Side-chain replacements in a minibinder against UPF0235 protein ENH54_03600

The surface that this binder covered combines arginine-rich strands with loops bearing prolines, glycines and valines. It belongs to UPF0235 protein ENH54_03600 from Actinomycetota, of which the sequence here may be one domain. All structures and binding effects described below came from prediction, and none was measured.

Target sequence: MTESPEGVLLAVRAVPGAKKSQIMGRRDGRLRVRLQAPPVEGKANKALLKLLARELGLSKNRVRLRHGERSRDKIVLLAGLPVADAEERLKKFLRVE

Starting binder, a helical design of 85 residues: SEERERIRYLIRLFRLFRRKYDEYYLLEEEYYAGGGGGDPELYREVERAYRIAEEAERRFDAFFEEIREEYSEEEIEEFFDEYEQ

In the starting model, the binder's first helix lay along target V15, P16 and G17 and reached M24 and R34. Its second helix met target R13, R27, P39 and R72, and its third touched the stretch from P38 to K43. Each candidate made a replacement in the running best, initially this design, and was compared with it.

The first candidate, Y25D, had a much higher predicted affinity. The tyrosine, in the binder's first helix, had rested against target M24 and R34. Aspartate kept those contacts and formed salt bridges with target R32 and R34, suggesting that a negative charge suited these arginines better than a neutral ring did. This became the running best.

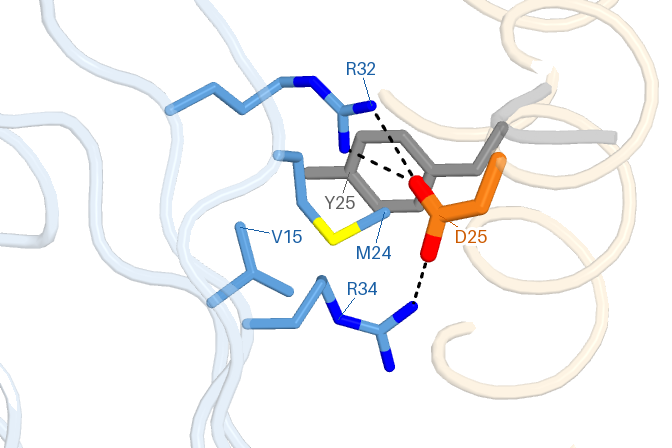
Y25D near target M24, R32 and R34, with the old side chain in gray, the new one in orange and target residues in blue. The close-ups each come from a single predicted structure, whose polar contacts are dashed; some don't hold up in repeat predictions, and the text doesn't count them.

Y21R, one turn earlier in the helix, had a strongly negative predicted effect. The tyrosine had lain against target V15, but with arginine the binder could not be placed reliably. Trading a ring for a positive charge near target arginines was a plausible cause, though no dependable contacts could confirm it.

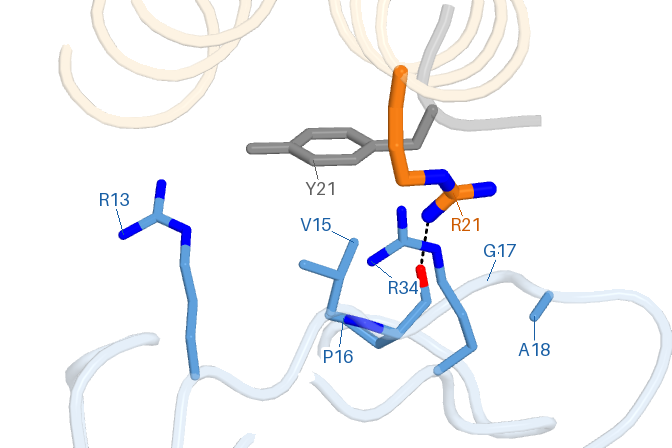
Y21R with target R13, V15 and R34.

Y24R was expected to hurt. This first-helix tyrosine had hydrogen-bonded to target R27 and leaned on R32. Arginine did neither and brought its own positive charge close to target R32, while binder D25 lost its salt bridge to that residue. Repulsion probably compounded the loss of the tyrosine's contacts.

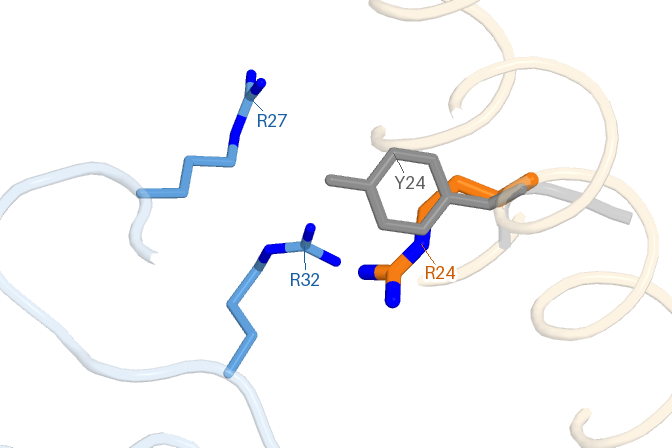
Y24R beside target R27 and R32.

With F14M, predicted affinity was far lower. The phenylalanine, early in the first helix, had sat against target G17 and P39, which methionine only grazed. Binder R18 gained a hydrogen bond to the G17 backbone, but binder F17 lost contact with target R72. A thin, flexible chain seemed a poor substitute for a flat ring here.

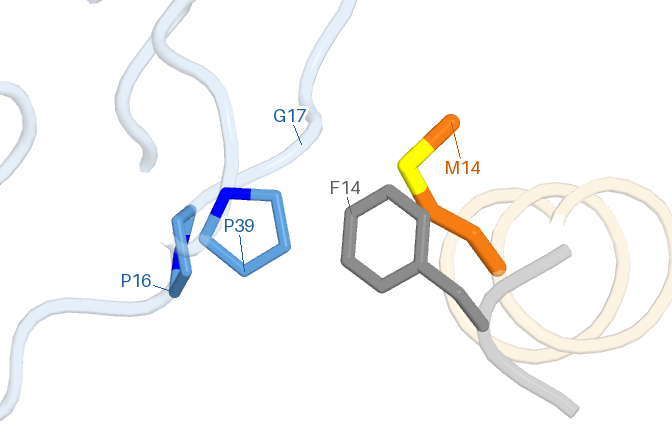
F14M among target P16, G17 and P39.

F14W, at the same position, had a positive predicted effect. Tryptophan retained the contacts with target G17 and P39 and extended to P16. Proline rings and exposed glycine backbone pair well with aromatic faces, so broader coverage could explain the order of tryptophan, phenylalanine and methionine. The running best now carried Y25D/F14W.

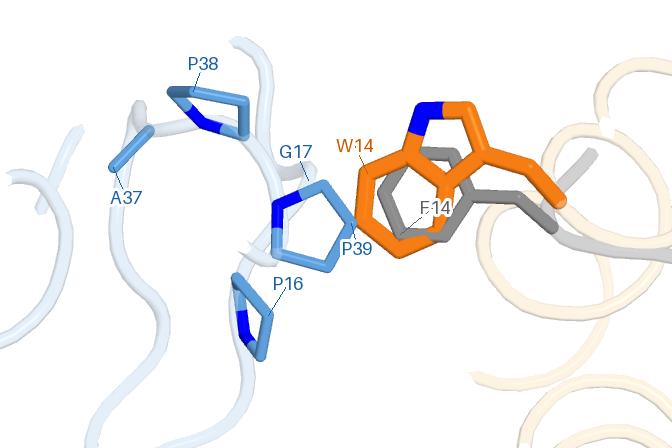
F14W with target P16, G17, P38 and P39.

Y32N left predicted affinity about the same. The tyrosine, late in the first helix, had only brushed V96 and E97 at the target's C-terminal end, and asparagine brushed V96 alone. Such marginal contact apparently mattered little, and the replacement was not kept.

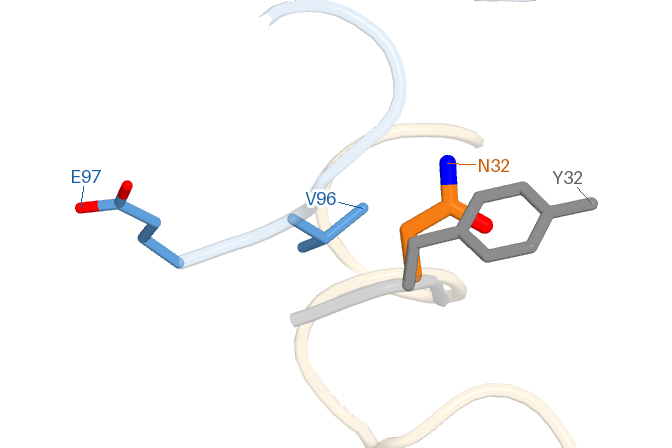
Y32N near target V96 and E97.

For Y21L, predicted affinity was lower. Leucine still touched target V15 and added R34, and binder R18 gained a hydrogen bond to the target P16 backbone. However, binder W14 and R18 lost their packing against target G17, and binder F17 lost R72. The tyrosine ring may have helped seat the whole helix in a way that leucine could not.

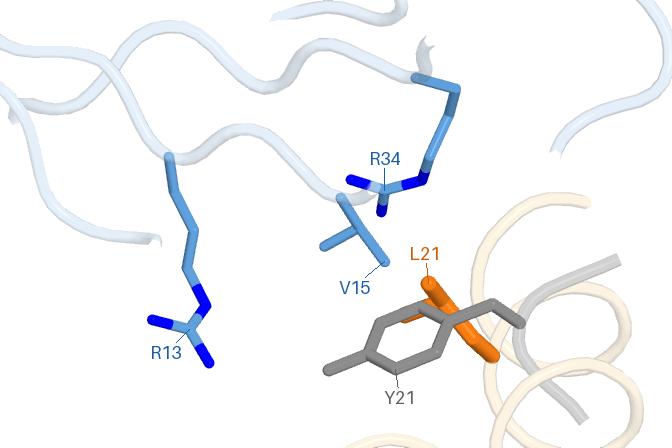
Y21L among target R13, V15 and R34.

The predicted effect of E77S, in the third helix, was roughly neutral. Glutamate had rested against target V40 and K43, whereas serine made a hydrogen bond to K43. The position did not appear to need a negative charge, but with no clear gain the running best kept its glutamate.

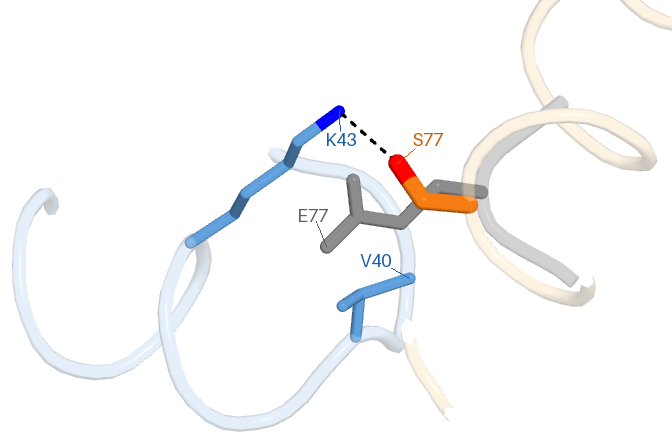
E77S beside target V40 and K43.

A53H was expected to hurt severely. This second-helix alanine had no consistent contact with the target, and the histidine candidate gave no trustworthy model of the complex. Contacts therefore could not explain the result, although a larger side chain might have disturbed the packing of the binder's own helices.

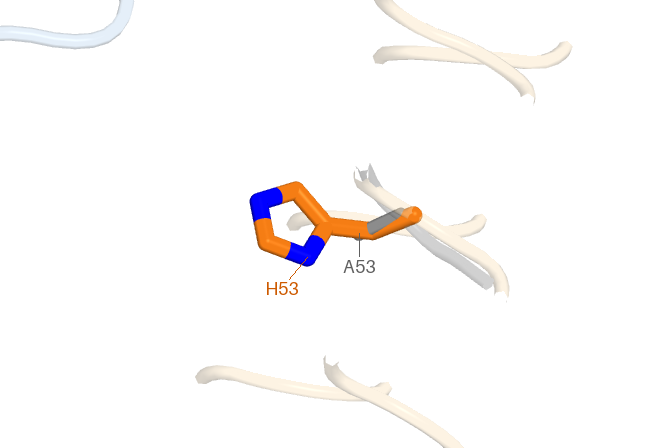
A53H, with the variant overlaid on the earlier design's pose and no target residue near enough to draw.

E73K made little difference to predicted affinity and was set aside. The glutamate, in the third helix, had touched target V40 while sitting near the similarly charged E41. Lysine kept the V40 contact and removed that pairing but formed no salt bridge, so the apparent repulsion had probably cost little.

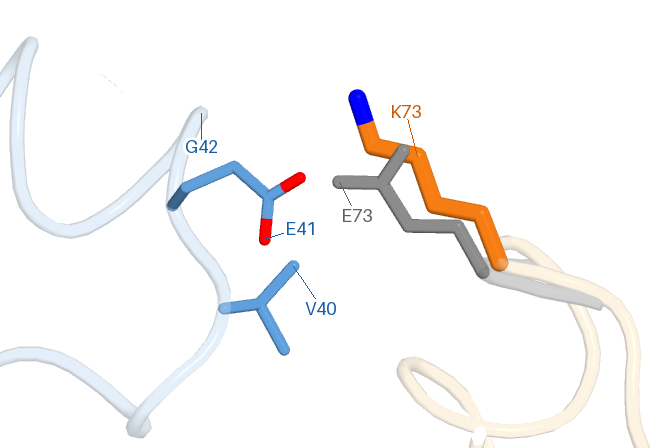
E73K with target V40, E41 and G42.

The candidate carrying F17W had a lower predicted affinity. In the first helix, phenylalanine had contacted target V15 and R72, and tryptophan added P16. Elsewhere, binder E57 stopped packing against target R72, and binder F64 lost P39. The larger ring may have gained its extra contact at the expense of the second helix's fit.

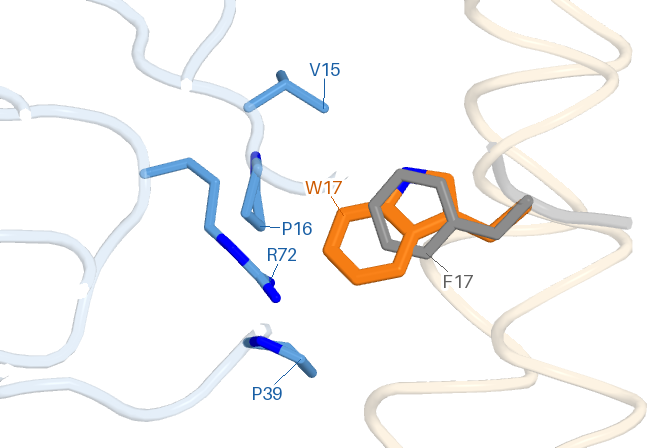
F17W among target V15, P16, P39 and R72.

Y43L was expected neither to help nor to hurt. Neither side chain at this second-helix position made lasting contact with the target, which fitted the lack of change. The tyrosine stayed.

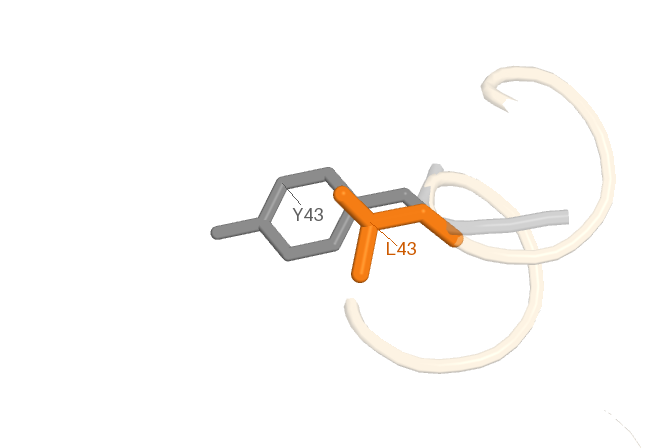
Y43L, with no target residue close enough to be shown.

The predicted effect of Y21I was large and negative. Isoleucine gave up target V15 for R34, while binder D22 lost its salt bridge to R34, D25 its packing there, and F60 its contact with target P39. New contacts from binder R18 to the target P16 backbone and from binder E28 to target R32 evidently did not compensate. Together with arginine and leucine, this suggested that position 21 depended on the shape of its aromatic side chain.

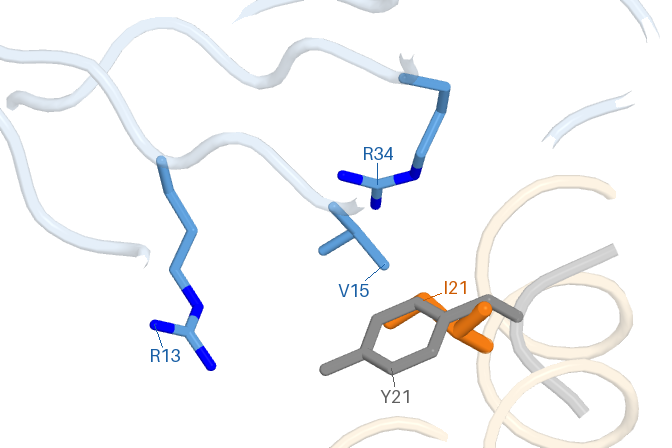
Y21I near target R13, V15 and R34.

Predicted affinity was essentially unchanged by Y50F, in the second helix. Both rings lay against target R27, so the hydroxyl seemed dispensable. A salt bridge appeared between binder D81 and target K43 without evident benefit, and the replacement was not carried forward.

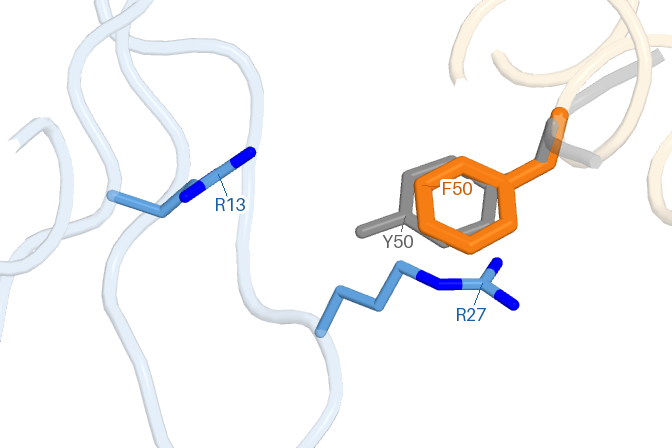
Y50F beside target R13 and R27.

E77L had no appreciable predicted effect. Leucine touched target V40 and K43 just as glutamate had, again suggesting that charge mattered little at this third-helix position. The running best stayed as it was.

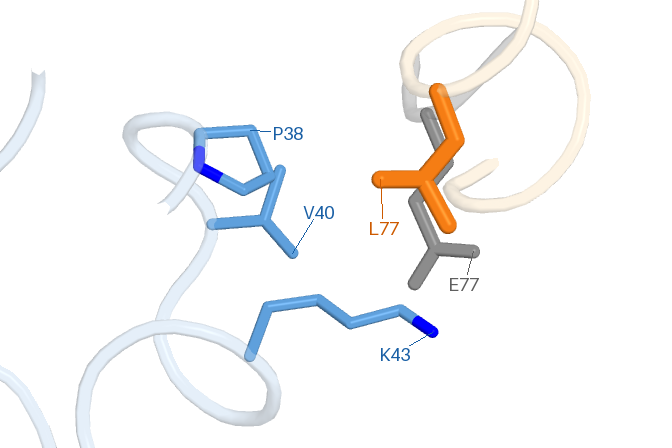
E77L with target P38, V40 and K43.

For F60W, the predicted effect was negative. Either ring at this second-helix position met target P39, but with tryptophan the neighboring binder F64 lost its contact with that proline. Although binder E73 gained a hydrogen bond to the target G42 backbone, the added bulk probably crowded a site that several rings shared.

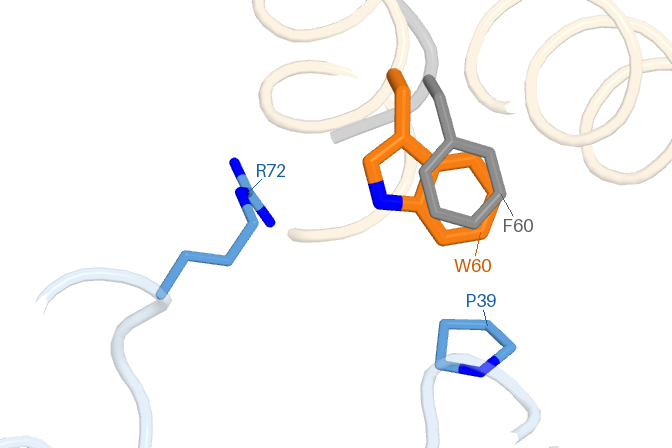
F60W near target P39 and R72.

E77W gave a much lower predicted affinity. Tryptophan kept the contact with target K43 and exchanged V40 for P38, which binder W14 now touched as well. These contacts did not readily explain so large a drop. Since serine and leucine were tolerated, the ring may simply have been too bulky to sit beside this loop.

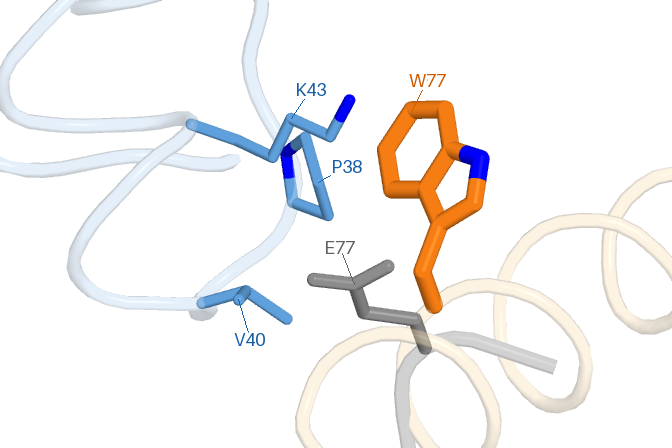
E77W among target P38, V40 and K43.

The best design overall was Y25D/F14W, with a confidently modelled interface and a predicted affinity far higher than that of the starting binder.

Final sequence: SEERERIRYLIRLWRLFRRKYDEYDLLEEEYYAGGGGGDPELYREVERAYRIAEEAERRFDAFFEEIREEYSEEEIEEFFDEYEQ

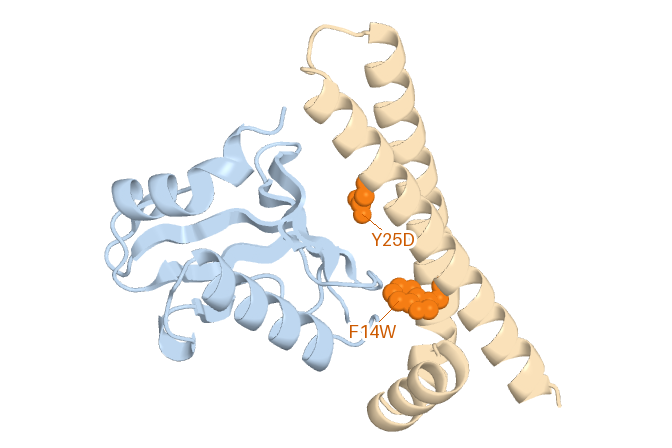
The final complex, with the target in pale blue, the binder in pale orange and the replaced side chains, W14 and D25, as orange spheres.

Against this target, the predictions favor acidic side chains facing the arginines and well-fitted aromatic rings over the proline-rich loops. Binder position 25 did best with aspartate, paired with target R32 and R34. Binder D22, E28, E47, E57 and D61 also formed modelled salt bridges with arginines, though they were never varied. Position 14 favored tryptophan across target P16, G17 and P39, while positions 17 and 60 preferred the smaller phenylalanine. Tyrosine was favored at position 21, against target V15, and at position 24, beside target R27 and R32.

Binder positions 32, 43, 50 and 73 tolerated the replacements tried, and position 77 accepted small or medium side chains. The predictions argue against arginine at 21 or 24, branched aliphatic residues at 21, methionine at 14, histidine at 53, and tryptophan at 17, 60 or 77. They favor added bulk only where it covers more of the target without displacing the binder's other contacts.